Designing a small binder for a Cetobacterium Prevent-host-death protein

How can a helical protein grip a surface made mostly of loops, where greasy side chains lie among charged ones? That is the problem posed by this site on the Prevent-host-death protein of Cetobacterium. Nonpolar groups favor being covered, but charges and backbone groups pay a price when they lose water without gaining a partner. All structures and binding effects described here are computed, and none has been measured.

The target sequence, possibly one domain of the protein, is: MAINKISMKDYNRFIENILNELEIGKRVNLLTFKRDRKVSIIKISNEKFAVEEDGFKQKKFDDLNRHQVVKLMDKLRDIEFPRSNMLHINRK

The starting binder, 86 residues long, is: SVREALFQLHKDIYEVLLKEFGSEEVEKILEEGKRALEAGEDPIEVNKRVQSKLFEVLIKKYPGSPRLYDIFKAWHSRLHDLKELQ

Predicted structure:
């Protein structure tokens, strides 16, 4: 069964897992409880990802390797989800 | 109307941020948003653009400010609600 919600205690573990599991051409969306802010990871190729920030800021990050995604998602956690206890997970 | 609510949202935020976090840079960004609304730009897009610009400026200057986060959270939440009504 696909996880559709995570505790913020599991955030880093979830990011690592999704980077292993995400298929080329697919995306995962992380949304706040109200669903008013979103950060997305898109797998472009075996070694390249994109990230989309759509919350307090609107920004797109292209041509990222796995390590860059992990670092960026940690930074975006503090920026877009500073008071979140959980996130909704949506896969497309 | 949703349009009137979006104009009022920008106005309310303009007044709060200028009073509490005002600077020449903040004022210029807020005035750009006001002029864009007066010029007929999409009020959802104007609010999003102004919010993003101000967040970039203010979060660097006041990292970890609870008041700043409260204002931006309320602004973004309200903007989202109004967008969903359209």
């Amino acid at each position: 069964m696909a996880i559709n919600k995570i505790s913020m205690k599991d955030y880093n573990r979830f990011i690592e897992n999704i980077l292993n599991e995400l298929e080329i051409g697919k995306r995962v969306n992380l949304l706040t409880f109200k669903r008013d802010r979103k950060v997305s990871i898109i797998k472009i190729s075996n070694e390249k990802f994109a990230v989309e920030e759509d919350g307090f800021k609107q920004k797109k990050f292209d041509d990222l390797n796995r390590h860059q995604v992990v670092k960026l998602m940690d930074k975006l956690r503090d920026i877009e989800f500073p008071r979140s206890n959980m996130l909704h997970i949506n896969r497309k | 109307s949703v349009r009137e609510a979006l104009f009022q949202l920008h106005k309310d935020i303009y007044e709060v941020l200028l009073k509490e976090f005002g600077s020449e840079e903040v004022e210029k960004i807020l005035e750009e948003g006001k002029r864009a609304l007066e010029a007929g730009e999409d009020p959802i897009e104007v609010n999003k653009r102004v919010q993003s610009k101000l967040f970039e400026v203010l979060i660097k200057k006041y990292p970890g400010s609870p008041r700043l986060y409260d204002i931006f959270k309320a602004w973004h939440s309200r903007l989202h609600d109004l967008k969903e009504l359209q």

The binder presents its third and fourth helices to the target's Lys34 to Arg37, Asp54 to Gln58, Ile79, Pro82 and Arg83. Each mutant carries one change to the binder and is compared with the working design, the best one so far.

What happens with p.Tyr69Ser, in the fourth helix? The modelled interface deteriorates sharply. The binder's tyrosine rests against the target's Pro82, a favorable pairing of rings, whereas the serine mutant cannot be placed on the target with confidence. Serine is probably too small to supply that nonpolar surface.

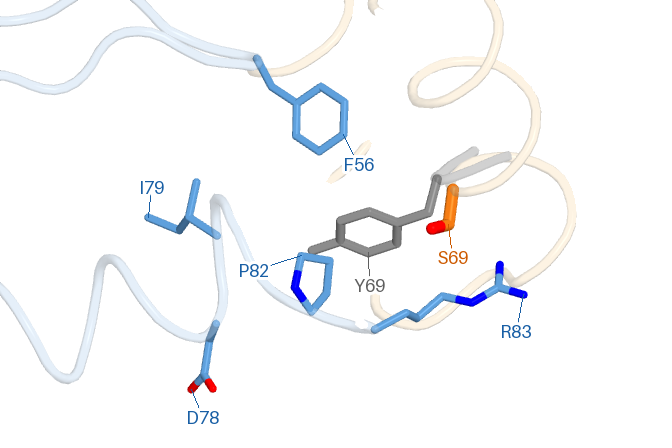
The p.Tyr69Ser change near target Pro82 and Arg83, with the old side chain gray, the new one orange and target residues blue. In every panel, a dashed line is a polar contact in that particular model; only those that persist from model to model count as bonds in the text.

How does p.Glu56Trp, in the third helix, fare? It makes a poorer predicted binder. The binder's glutamate lies along the target's Lys57 and forms a salt bridge, a close pairing of opposite charges. Tryptophan cannot offer that charge, which may explain the loss, though the mutant's position on the target is uncertain.

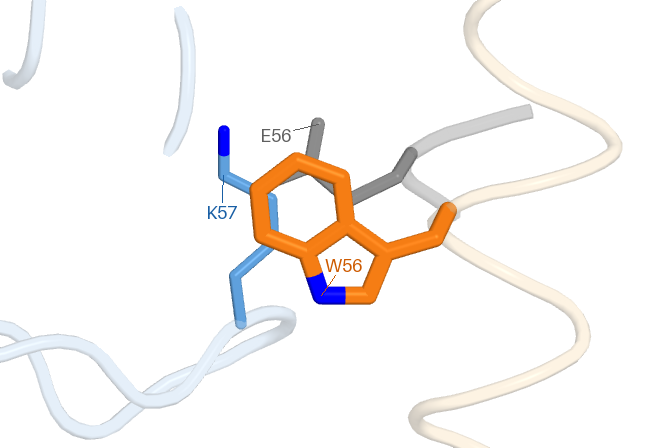
The p.Glu56Trp change beside target Lys57.

What does p.Phe72Trp do in the fourth helix? Computed binding goes down. The binder's phenylalanine packs against the target's Phe56, and with tryptophan no reliable arrangement emerges. Both side chains are aromatic, so the larger ring system may simply not fit.

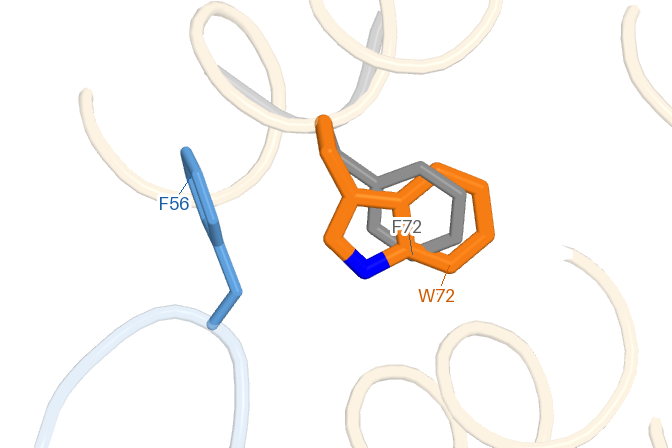
The p.Phe72Trp change beside target Phe56.

What about p.Pro66Lys, early in the same helix? It is predicted to be harmless, with no gain. The proline makes a backbone hydrogen bond with the target's Arg83, while lysine only grazes that residue. The bond appears dispensable, and the starting sequence remains the working design.

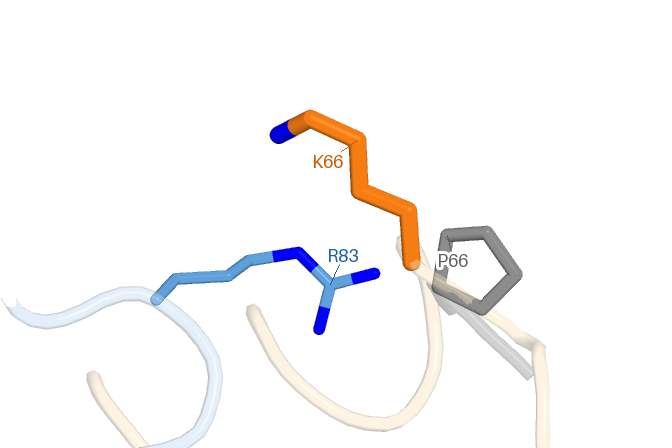
The p.Pro66Lys change near target Arg83.

What follows from p.Lys73Glu, a charge reversal in the fourth helix? The modelled interface improves greatly. Lysine hardly reaches the target's Arg37 and Phe56, whereas glutamate packs on Phe56 and forms a salt bridge with Arg83. A negative charge plausibly suits a spot between arginines much better than a positive one. This mutant becomes the working design.

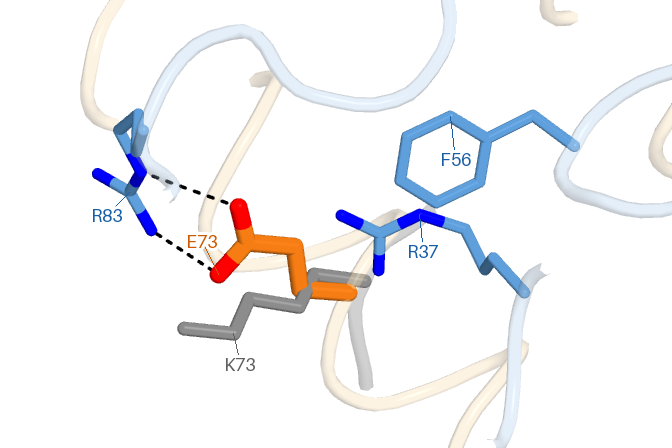
The p.Lys73Glu change among target Arg37, Phe56 and Arg83.

How does the third helix take p.Gln51Met? The mutant is less likely to bind, by the model. Glutamine only brushes the target's Gly55 and Phe56, and the greasier methionine does pack on Phe56. However, the binder's His76 loses its hydrogen bond to the backbone of target Asp36, so the local gain may disturb the fit elsewhere.

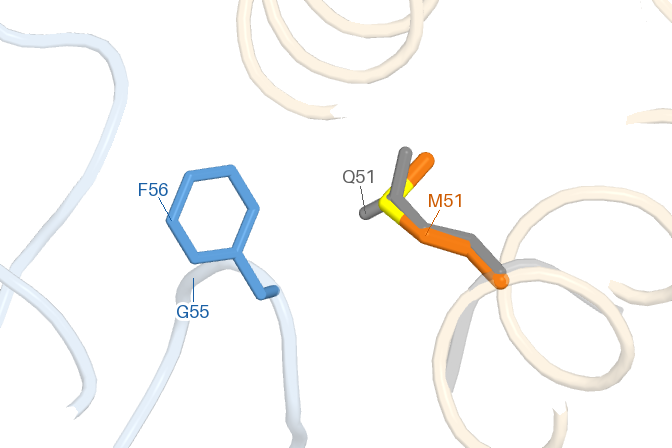
The p.Gln51Met change near target Gly55 and Phe56.

Does p.Val16Ile, in the first helix, make a difference? Computed binding stays about level. Neither residue keeps in contact with the target, and the extra carbon seems to matter little.

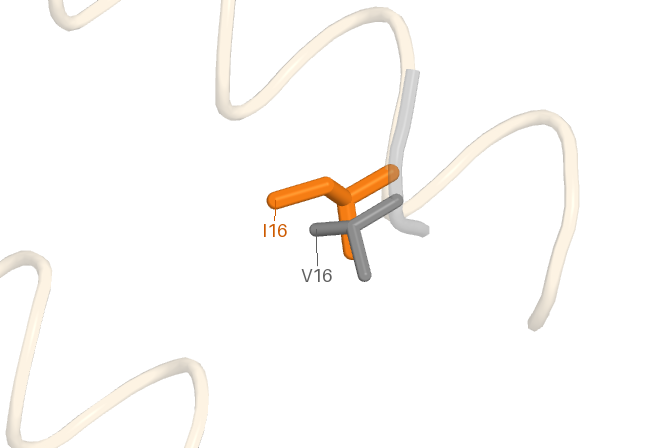
The p.Val16Ile change, with no target residue close enough to be drawn.

What comes of p.His80Lys, in the fourth helix? The result is a far poorer predicted binder. Histidine and lysine both pack on the target's Asp36, so the contacts do not explain the drop. Lysine might look like a natural partner for aspartate, but no salt bridge appears, and the target's nearby Lys34 and Arg35 may make a positive charge unwelcome.

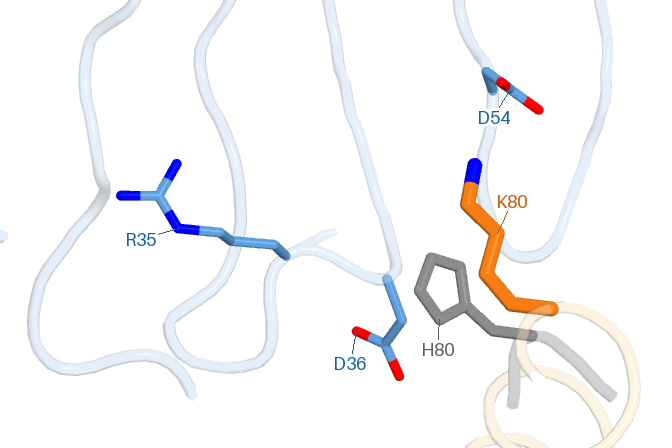
The p.His80Lys change near target Arg35, Asp36 and Asp54.

What is the effect of p.Tyr69Trp? The modelled interface is about as good as before. In the working design, the tyrosine packs on the target's Pro82 and Arg83. Tryptophan keeps both and reaches Phe56, while the binder's Gln51 and Phe55 gain contact with target Phe56 and Ile79, respectively. Taken with the serine result, this suggests that a large ring matters but further contact adds little. Tyrosine stays.

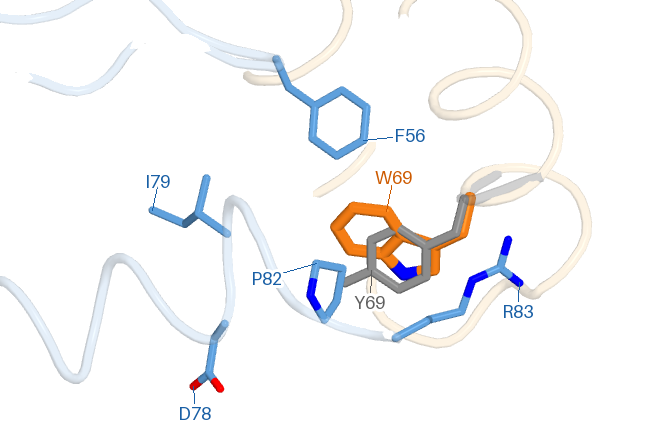
The p.Tyr69Trp change among target Phe56, Ile79, Pro82 and Arg83.

And p.Ile71Val, in the fourth helix? This change is predicted to be harmless but no help. Although its neighbors in the sequence meet the target, position 71 makes no lasting contact with either side chain.

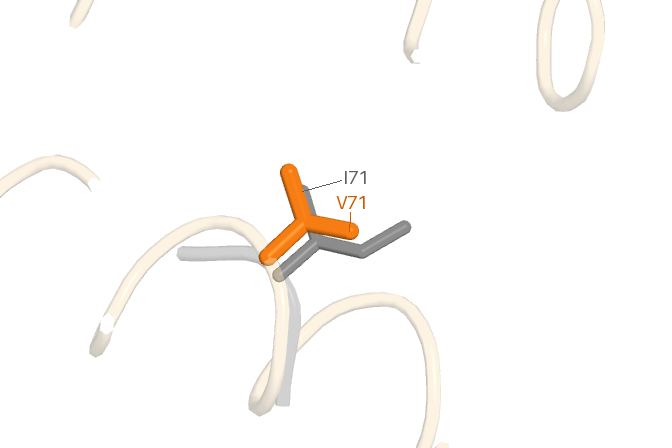
The p.Ile71Val change, with no target residue near enough to be shown.

Where does p.Pro66Tyr lead? Computed binding goes down. In the working design, the proline only skims the target's Arg83, and tyrosine does the same, leaving the cause unclear. Lysine was tolerated here earlier, so losing proline is unlikely to be the whole explanation.

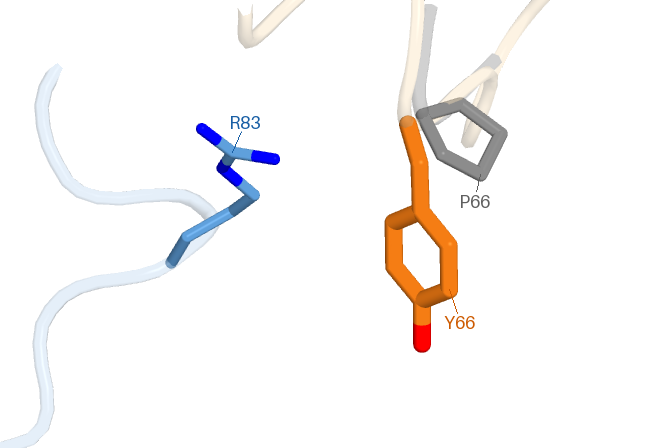
The p.Pro66Tyr change near target Arg83.

How does p.His76Tyr work out in the fourth helix? The modelled interface deteriorates. Histidine hydrogen-bonds to the backbone of the target's Asp36 and Gly55 and packs against them, Arg37 and Phe56. Tyrosine retains much of the packing and hydrogen-bonds to Asp54, but gives up the backbone bonds and the Phe56 contact. The longer side chain may crowd this space between loops.

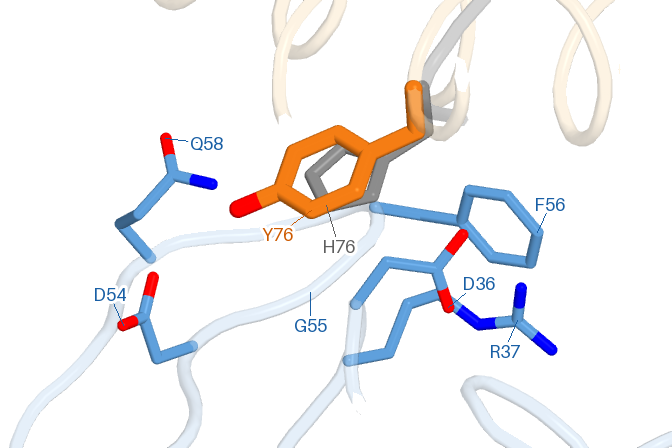
The p.His76Tyr change among target Asp36, Arg37, Asp54, Gly55 and Phe56.

What does p.Ser52Gln bring to the third helix? The mutant is about as likely to bind, by the model. Serine lies at the fringe of the target's Phe56, Lys57 and Gln58, while the longer glutamine packs on Lys57 and hydrogen-bonds to the Gln58 backbone. A new bond may do little more than replace one with water, and serine is kept.

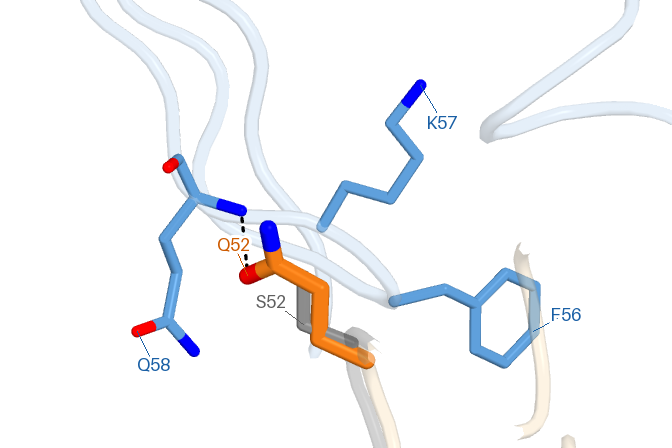
The p.Ser52Gln change beside target Phe56, Lys57 and Gln58.

What happens with p.Glu73Trp? Computed binding goes down steeply. Tryptophan packs on the target's Phe56 and Arg83 but cannot form glutamate's salt bridge. The binder's Tyr69 trades target Arg83 for Phe56 and a hydrogen bond to the Ile79 backbone, and the binder's Ser52 bonds to the backbone of target Gln58. These gains apparently cannot make up for the missing charge pair.

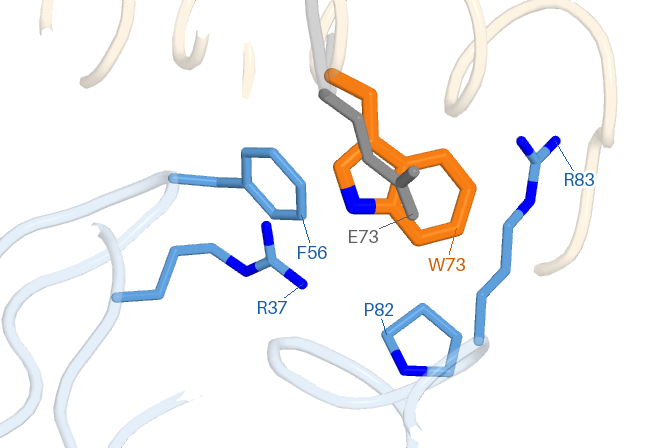
The p.Glu73Trp change among target Arg37, Phe56, Pro82 and Arg83.

And with p.Glu73Gln at the same position? It is predicted to be very harmful. Glutamine has nearly the shape of glutamate without its charge, and it makes only glancing contact with the target's Arg37, Phe56 and Arg83, although the binder's Tyr69 gains packing on Phe56. This close comparison suggests that glutamate's value lies in the negative charge itself, beyond the removal of the original lysine.

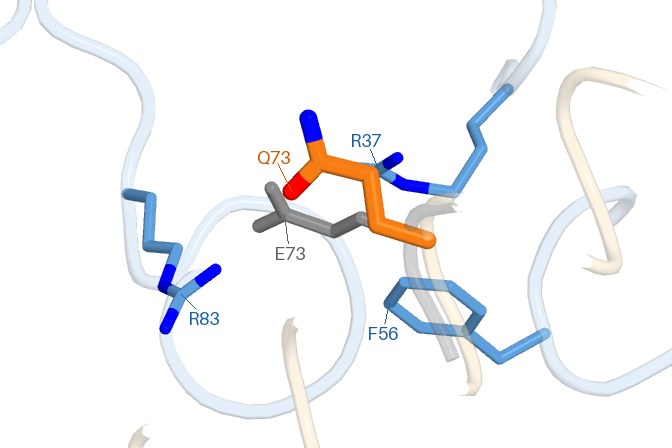
The p.Glu73Gln change among target Arg37, Phe56 and Arg83.

What does p.His76Ser do? It gives a better predicted binder. Of histidine's contacts, serine keeps only the packing on the target's Arg37. Elsewhere, the binder's Lys48 gains a salt bridge with target Asp54, and the binder's Gln51 and Ser52 settle against target Phe56 and Lys57. A small residue may let the third helix sit closer, which would also fit the result with bulky tyrosine. The change joins Glu73 in the working design.

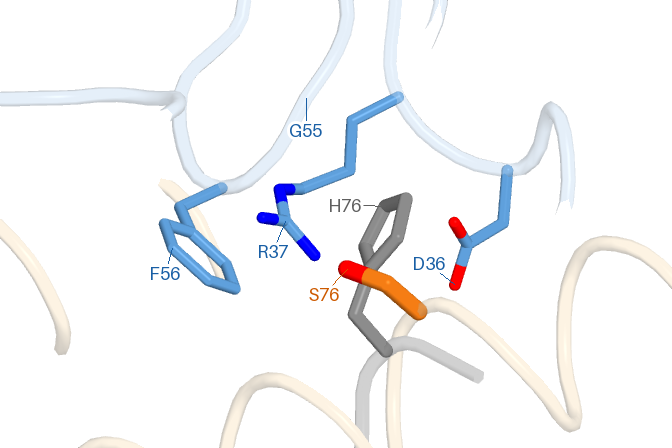
The p.His76Ser change among target Asp36, Arg37, Gly55 and Phe56.

How does p.Glu73Trp fare with Ser76 in place? The mutant is less likely to bind, by the model. Tryptophan packs on the target's Arg83 but loses the salt bridge and the Phe56 contact. The binder's Phe55, Pro66 and Tyr69 gain contacts with target Ile79, Arg83 and Phe56, respectively, while its Tyr69, Ser76 and Ser77 lose those with target Arg83, Arg37 and Asp36. Again the acid seems to matter more than bulk, and glutamate stays.

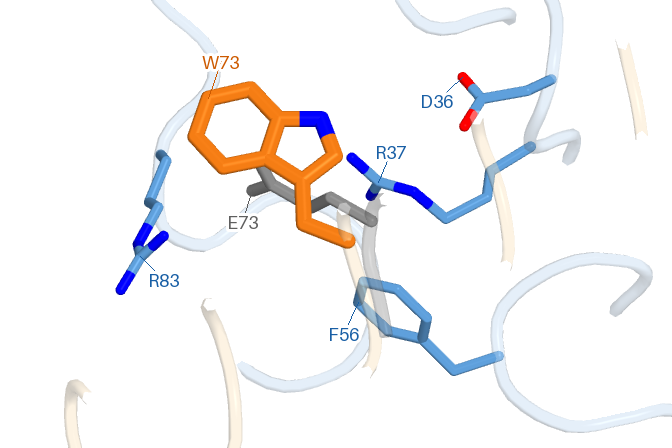
The p.Glu73Trp change near target Asp36, Arg37, Phe56 and Arg83.

The best design overall carries p.Lys73Glu and p.His76Ser. It is a far better predicted binder than the start, and its interface is modelled with confidence.

Its sequence is: SVREALFQLHKDIYEVLLKEFGSEEVEKILEEGKRALEAGEDPIEVNKRVQSKLFEVLIKKYPGSPRLYDIFEAWSSRLHDLKELQ

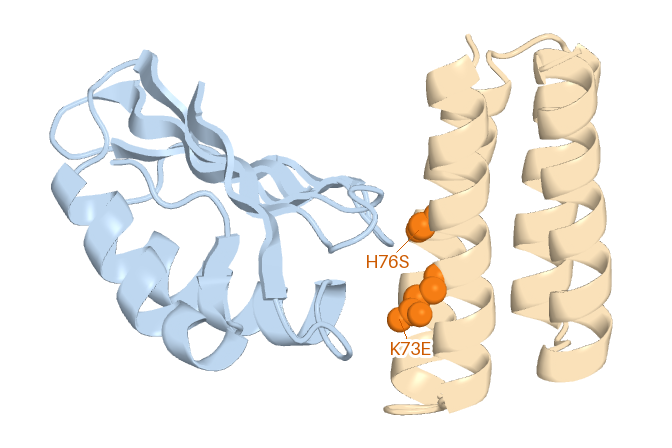
The final complex, with the target pale blue, the binder pale orange and the side chains that differ from the start as orange spheres.

So what does this target want? The predictions favor acids facing its positive charges, above all the binder's Glu73 against target Arg83, along with Glu56 against target Lys57. The binder's Asp70, Asp81 and Lys48 pair with target Arg83, Lys34 and Asp54, though they were never varied. Among these charges, the predictions favor aromatic packing: phenylalanine at binder position 72 against target Phe56, supported by the untested binder Phe55, and tyrosine or tryptophan at binder position 69 over target Pro82. Near the target's Arg35 to Arg37, they favor a small serine at binder position 76 and histidine over lysine at 80.

The predictions count against removing the acid at binder position 56 or 73, shrinking 69 to serine, enlarging the rings at 72 or 76, and placing methionine at 51 or tyrosine at 66. Extra contacts alone are a poor guide here, since the predicted gains come from matching a charge and from making a side chain smaller.